# Minibinder variants against a Bacteroidota thioredoxin family protein

The target is a thioredoxin family protein from Bacteroidota.

Target sequence: MKPILIALLLVSTSLSAQTWKTDLNEALREAGSSGKNVLLFFSVSDACDICRRLDHDVFQSQEFLDYAKDNLVLVKLDFKNQASQDKADQLLIVEKYNKDGFFPWVVIVNANQKVVGKLPMYEDQSIRQYLSQIKAANR

Starting binder: NPELRENERKIRSYKRLRRHFKRIFRRVKAAGGANAQQARYAEIFIEQFEEFLRAEQAERRRILAAM

Predicted complex (target, then binder):
Amino acid sequence: MKPILIALLLVSTSLSAQTWKTDLNEALREAGSSGKNVLLFFSVSDACDICRRLDHDVFQSQEFLDYAKDNLVLVKLDFKNQASQDKADQLLIVEKYNKDGFFPWVVIVNANQKVVGKLPMYEDQSIRQYLSQIKAANR
Amino acid sequence: NPELRENERKIRSYKRLRRHFKRIFRRVKAAGGANAQQARYAEIFIEQFEEFLRAEQAERRRILAAM
Repeated sequence: MKPILIALLLVSTSLSAQTWKTDLNEALREAGSSGKNVLLFFSVSDACDICRRLDHDVFQSQEFLDYAKDNLVLVKLDFKNQASQDKADQLLIVEKYNKDGFFPWVVIVNANQKVVGKLPMYEDQSIRQYLSQIKAANR
Repeated sequence: NPELRENERKIRSYKRLRRHFKRIFRRVKAAGGANAQQARYAEIFIEQFEEFLRAEQAERRRILAAM
């Protein structure tokens, strides 16, 4: 039984940081080629404690990442207090998908840019409850 | 000039978005109660749109000067 443990170790070191995009157009292209929908997460991490808790408790969890690997393309748009030129195009996305400015805001968007699901307000639900809500929205 | 057209489109969009979030801010403030966090989110967007508007308006002046 040869070096299966070595291959498993190499896989485990690389995945979570690489799965979250900041570019929605790149994510929509990947969604189109893979048949997955896009989970689009709007955050204001500098000013929103519940956004940080959602990110830490759900989106960094292994249970969520295991589901997302095969079922979603992940996008996080984090609107910090300080302006950044690389965020300018992300502000135009607000008009389309978060026009009321709710945070955290989580929508499921298909490759044709249609909203197919919206998550309920995050209120520190258990990971099992919130992941169930994600699965139901991902149509 | 495609650069100028894109620059002017961004300016129009940022002005529209700033106006939109200013209306949200006023509505949330007028409603009263414990809406401070929603008002703060609207302020964050207004501040960012104002910063990006200043940058695009400076860029517009640069583009026009180069024509």

All structures here are computed, and every effect on binding is a prediction drawn from them rather than a measurement.

1. The likely effect of V28F is that binding gets stronger. V28, on binder helix 1, has no stable contact, whereas F28 lies against the target's loop residues G101 and F102, and the binder's I24 also reaches G101. The larger ring probably spans a gap that valine cannot. This variant becomes the running best.

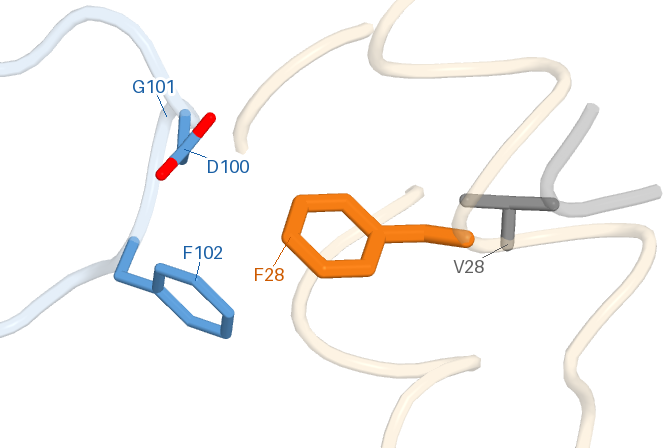
V28F near target D100, G101 and F102, with the old side chain gray, the new one orange and target residues blue. Each close-up shows one of several predicted models, with close polar atoms joined by dashes; the text goes by what most predictions agree on, which may be fewer bonds.

2. Set against the running best, the F45L variant is predicted to bind better. On helix 2, leucine keeps the ring's contacts with target F79 and F103, exchanging V44 and L91 for V94. Binder Y14 also gains a hydrogen bond to the backbone of target A88. A smaller nonpolar side chain may settle more easily into this hydrophobic patch. F45L is carried forward.

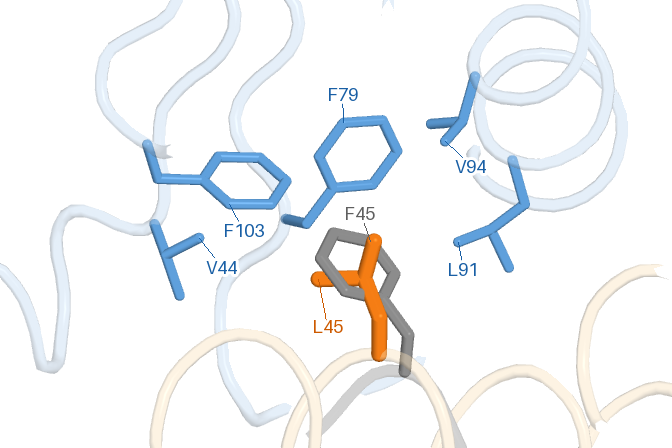
F45L among target V44, F79, L91, V94 and F103.

3. The binder is altered by F52L, and its modeled grip stays as it was. F52, on helix 2, touches target A83, S84, K87, A88 and L91, while leucine reaches only S84. Gains elsewhere, including binder L17 against target L91, may offset the loss. The running best is unchanged.

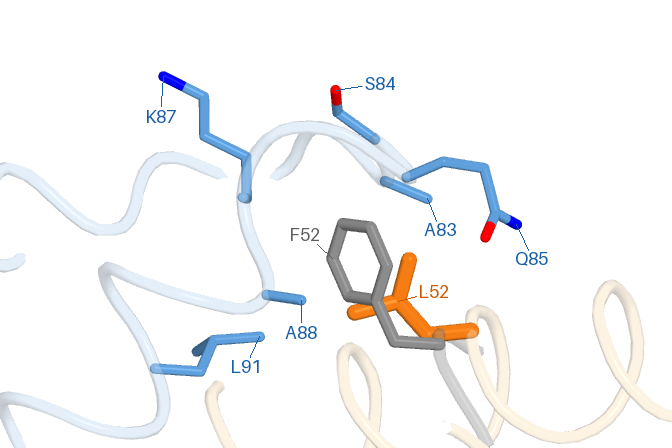
F52L beside target A83, S84, K87, A88 and L91.

4. In this binder, N35F is not expected to alter binding. N35, on helix 2, makes no lasting contact, and phenylalanine only grazes target F102, probably burying too little surface to matter. The mutation is not kept.

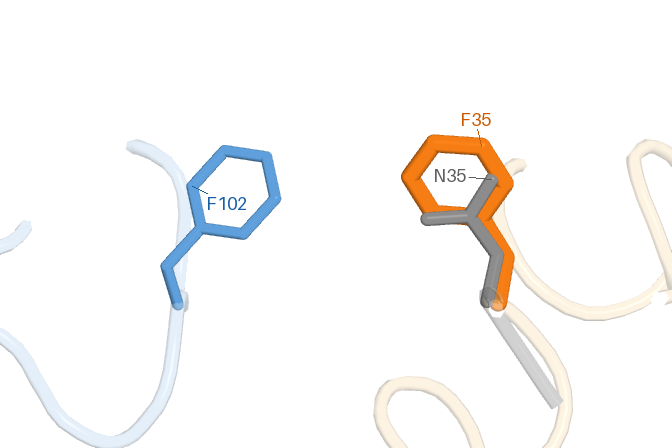
N35F near target F102.

5. As a result of F21I and I24M, predicted affinity decreases. On helix 1, F21 rests against target V94 and G101, and isoleucine loses both. M24 keeps isoleucine's contact with target D100 and adds G101. Losing the ring's packing is a plausible cause, although the mutations are not tested separately. Both are dropped.

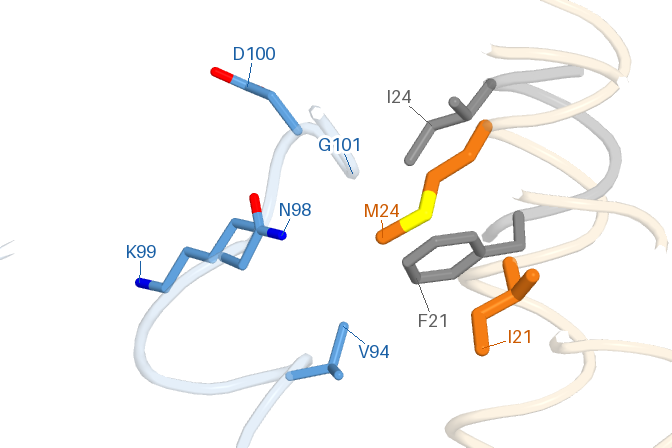
F21I and I24M with target V94, K99, D100 and G101.

6. The likely effect of Q38Y with E51W is that binding gets neither stronger nor weaker. Both sit on helix 2. Y38 stays against target F102 but gives up glutamine's hydrogen bond to the F103 backbone. W51, like the glutamate, touches only target A83. Neither ring finds a new partner, and neither is retained.

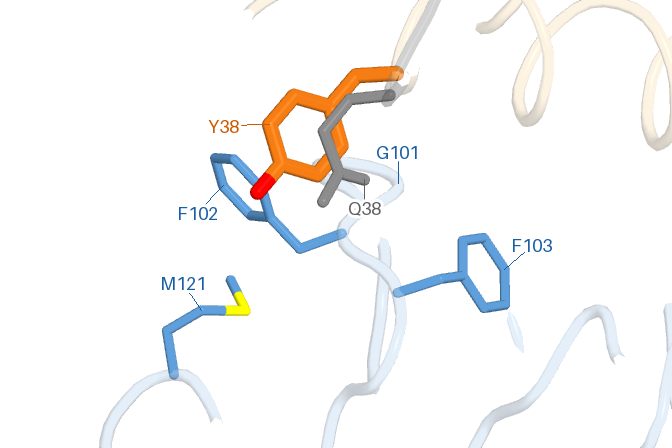
Q38Y beside target G101, F102, F103 and M121.

7. The Q48D variant is compared with the running best, and its computed binding is indistinguishable. Q48, on helix 2, hydrogen bonds to the backbone of target F79 and K80. The shorter aspartate loses these bonds but forms a salt bridge with target K87 and still touches L91. One polar interaction seems to replace another, and Q48 stays.

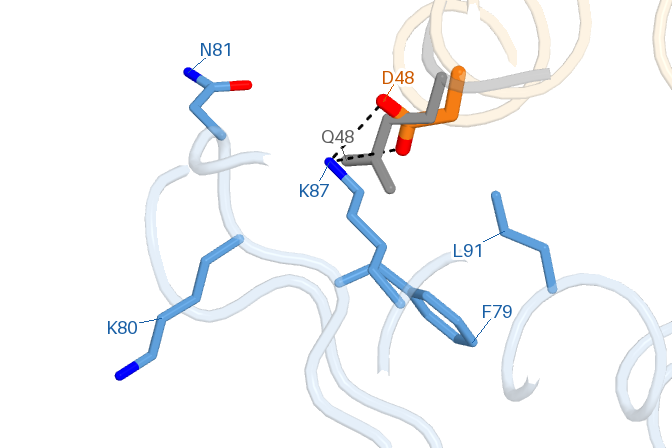
Q48D with target F79, K80, K87 and L91.

8. The binder is altered by F49A, and its predicted grip tightens. F49, on helix 2, leans on target L91, which alanine scarcely reaches. Binder L17 now meets that leucine, and binder H20 settles against target E95 and K99, though binder Y14 and F21 lose contacts. Removing the ring may let helix 1 sit more favorably. This variant is the new running best.

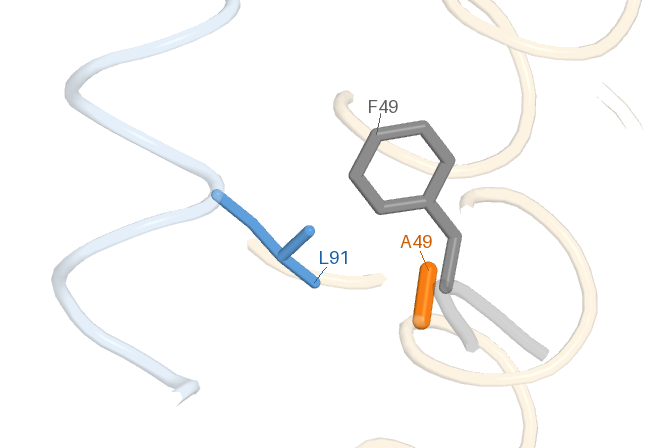
F49A beside target L91.

9. In this binder, R40L with I44Y is predicted to reduce binding sharply. On helix 2, L40 loses arginine's faint contact with target N81. I44 touches target V44 and N81; tyrosine keeps V44, adds A47 and hydrogen bonds to the target's D46 and N81 backbone. However, binder F52 loses target A88 and L91, and binder L17 loses target E95. The local gains may come at the cost of packing along the target helix, but neither mutation can be blamed alone. Both are discarded.

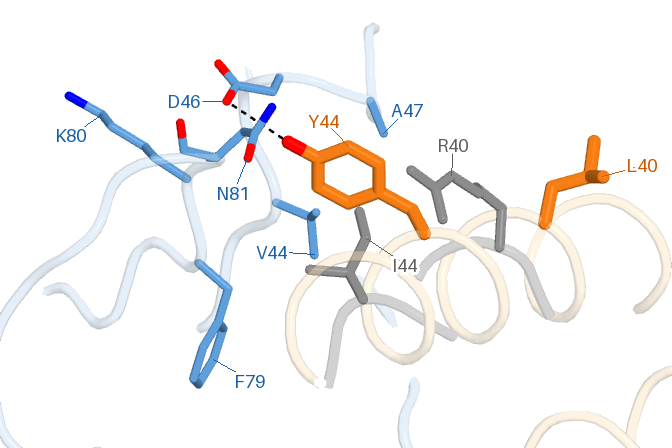
R40L and I44Y near target V44, D46, A47 and N81.

10. With H20S and E51P, modeled affinity holds. H20, on helix 1, lies against target E95 and K99 and bonds to the K99 backbone, while serine instead hydrogen bonds to E95. P51 loses a marginal contact with target A83. New hydrogen bonds from binder Q48 to target K87 and the F79 backbone may help compensate. The running best stands.

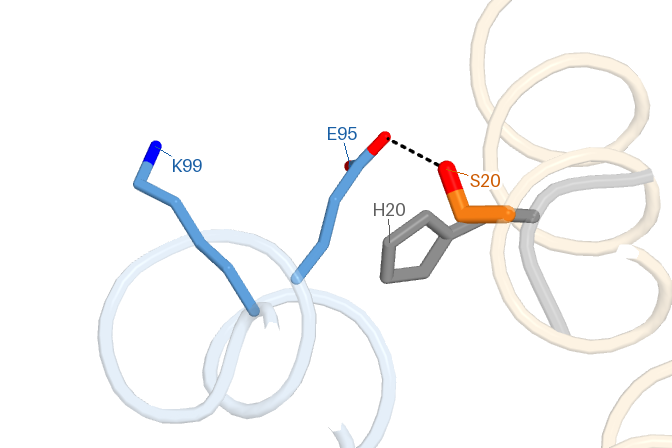
H20S with target E95 and K99.

11. The likely effect of L17D is that binding gets much weaker. L17, on helix 1, nestles against L91, L92 and E95 of the target helix. Aspartate keeps only the L91 packing and brings its negative charge close to E95. Lost hydrophobic contact and repulsion probably act together, and L17 is retained.

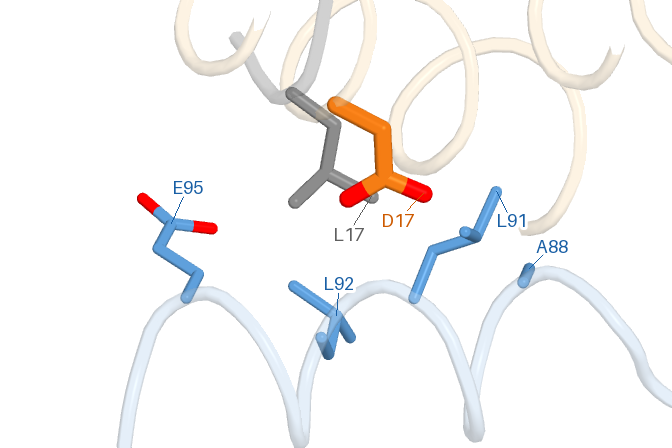
L17D facing target A88, L91, L92 and E95.

12. Set against the running best, the variant with H20D and Q48V shows inferior predicted binding. D20 gives up histidine's contacts with target E95 and K99 and places a like charge near E95. V48 touches target L91 but loses glutamine's hydrogen bond to the target K80 backbone. Repulsion, the missing bond or both could be responsible. Neither mutation is kept.

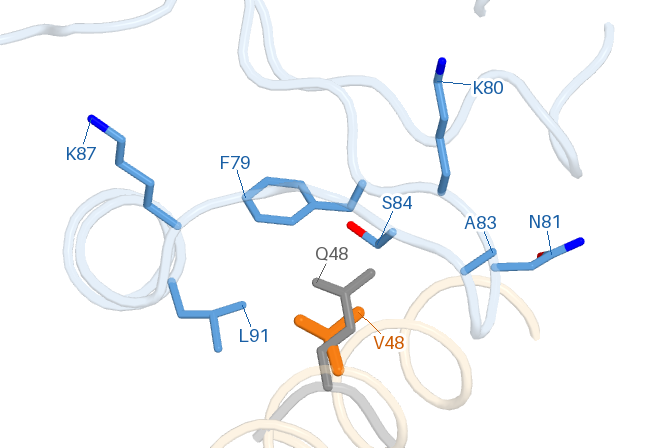
Q48V among target K80, A83, K87 and L91.

13. The binder is altered by I24K and F28Y, and its computed grip loosens. K24 forms a salt bridge with target D100 but loses isoleucine's contact with G101. Y28 bonds to the target D100 backbone instead of lying on G101 and F102, and binder H20 loses packing too. The pair suggests that this loop prefers nonpolar cover to added polar bonds. The running best is unchanged.

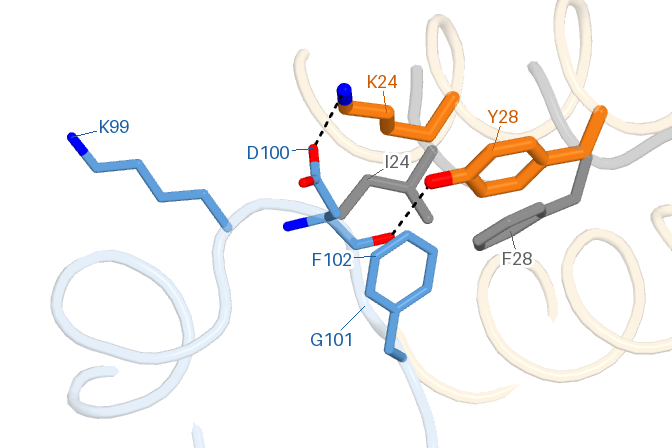
I24K and F28Y along target K99, D100, G101 and F102.

14. In this binder, E51K does not alter predicted binding. Glutamate only brushes target A83, while lysine hydrogen bonds to its backbone. Such a bond at the edge of the interface probably gains little over bonding to water. The mutation is left out.

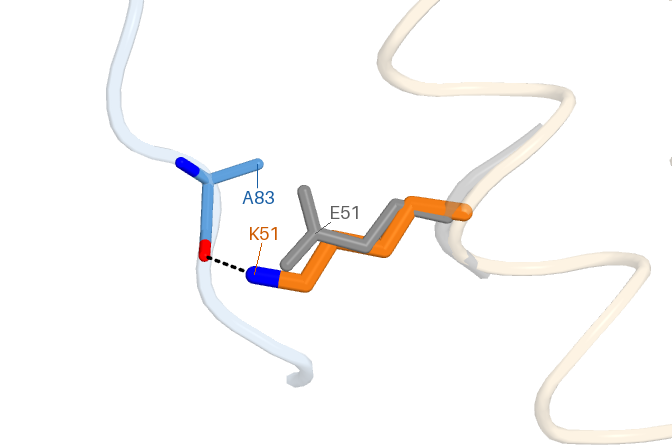
E51K beside target A83.

15. As a result of L17Y, expected affinity decreases. The binder shifts on the target, and tyrosine meets target F79, K87 and L91 where leucine met L91, L92 and E95. Binder H20 also loses its packing against target E95 and K99. The ring appears too bulky for the original fit, and L17 stays.

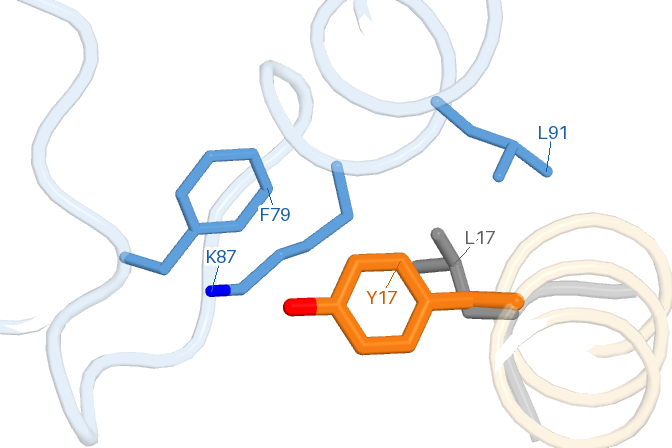
L17Y with target F79, K87 and L91, the old binder overlaid on the new pose.

16. The likely effect of Y41Q is that binding gets weaker. Y41, on helix 2, covers the target's loop residues V44, A47, C48 and F103. Glutamine adds a hydrogen bond to the A47 backbone but loses target C48, and binder Q38 loses its hold on target F102 and F103. The broad ring may both fill this site and keep its neighbor in place. Y41 is retained.

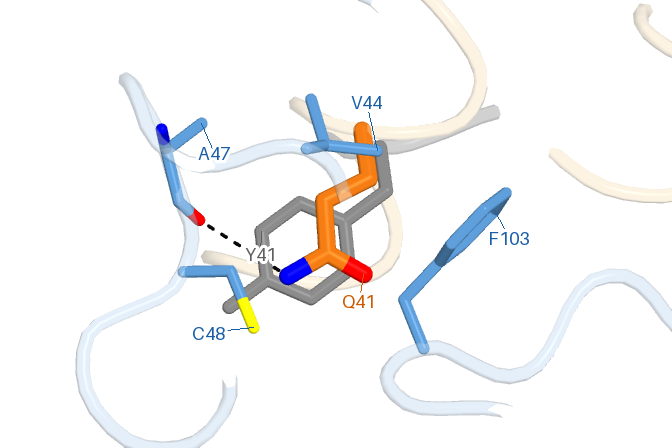
Y41Q against target V44, A47, C48 and F103.

17. The variant with S13I and F52L is set against the running best, and its predicted binding is superior. S13, on helix 1, has no stable contact, and isoleucine just reaches target L92. L52 keeps target K87 and A88 but releases S84, Q85 and L91, while binder L45 picks up target L91. These contacts do not clearly explain the gain. F52L alone is neutral in variant 3, but that binder lacks F49A, so credit cannot be assigned to either mutation. Both are kept.

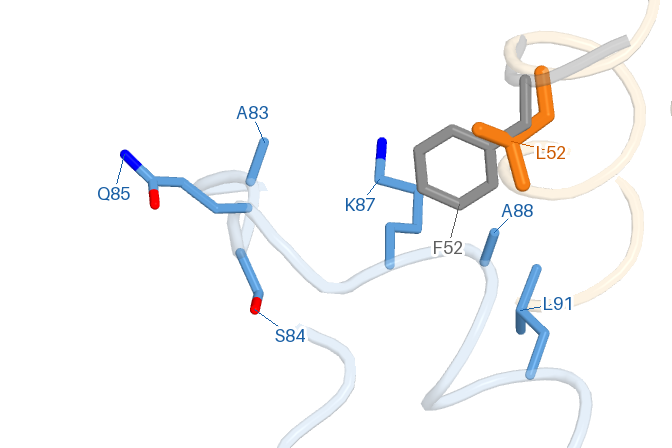
F52L near target S84, Q85, K87, A88 and L91.

Variant 17 is the best overall. It carries S13I, V28F, F45L, F49A and F52L, has a confidently modeled interface, and is predicted to bind far better than the starting binder.

Final binder: NPELRENERKIRIYKRLRRHFKRIFRRFKAAGGANAQQARYAEILIEQAEELLRAEQAERRRILAAM

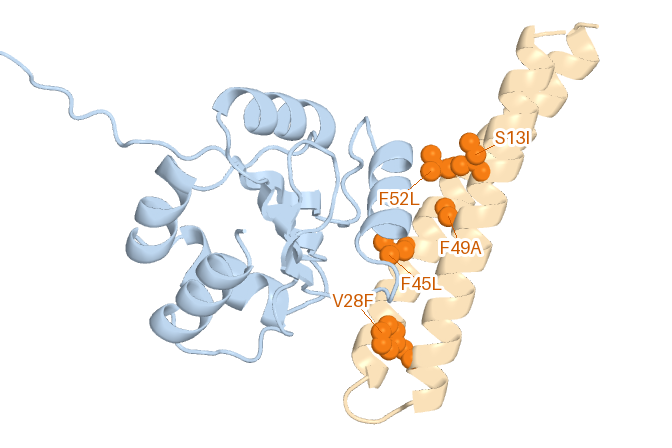
The final complex, with the target pale blue, the binder pale orange and side chains that differ from the start as orange spheres.

The predictions favor a binder that covers the target helix from K87 to E95, and the neighboring loops, with nonpolar side chains of suitable size. On binder helix 1, that means leucine at position 17 against target L91, L92 and E95, and phenylalanine at 28 against target G101 and F102. Binder F21 and I24 also appear worth keeping, though the evidence comes from paired mutations.

On binder helix 2, they favor tyrosine at 41 over target V44, A47, C48 and F103, leucine at 45 against target F79 and F103, and a small alanine at 49. Binder position 48 accepts glutamine or aspartate, each with a polar partner, and 52 accepts leucine or phenylalanine. Isoleucine at 13 is favored together with leucine at 52, while positions 35 and 51 seem to matter little.

The predictions disfavor acidic side chains near target E95, most clearly at binder position 17, as well as a bulky ring at 17 and the R40L and I44Y pair. They also disfavor trading packing on the target's loops for hydrogen bonds or salt bridges, since several variants gain such bonds and still lose predicted affinity.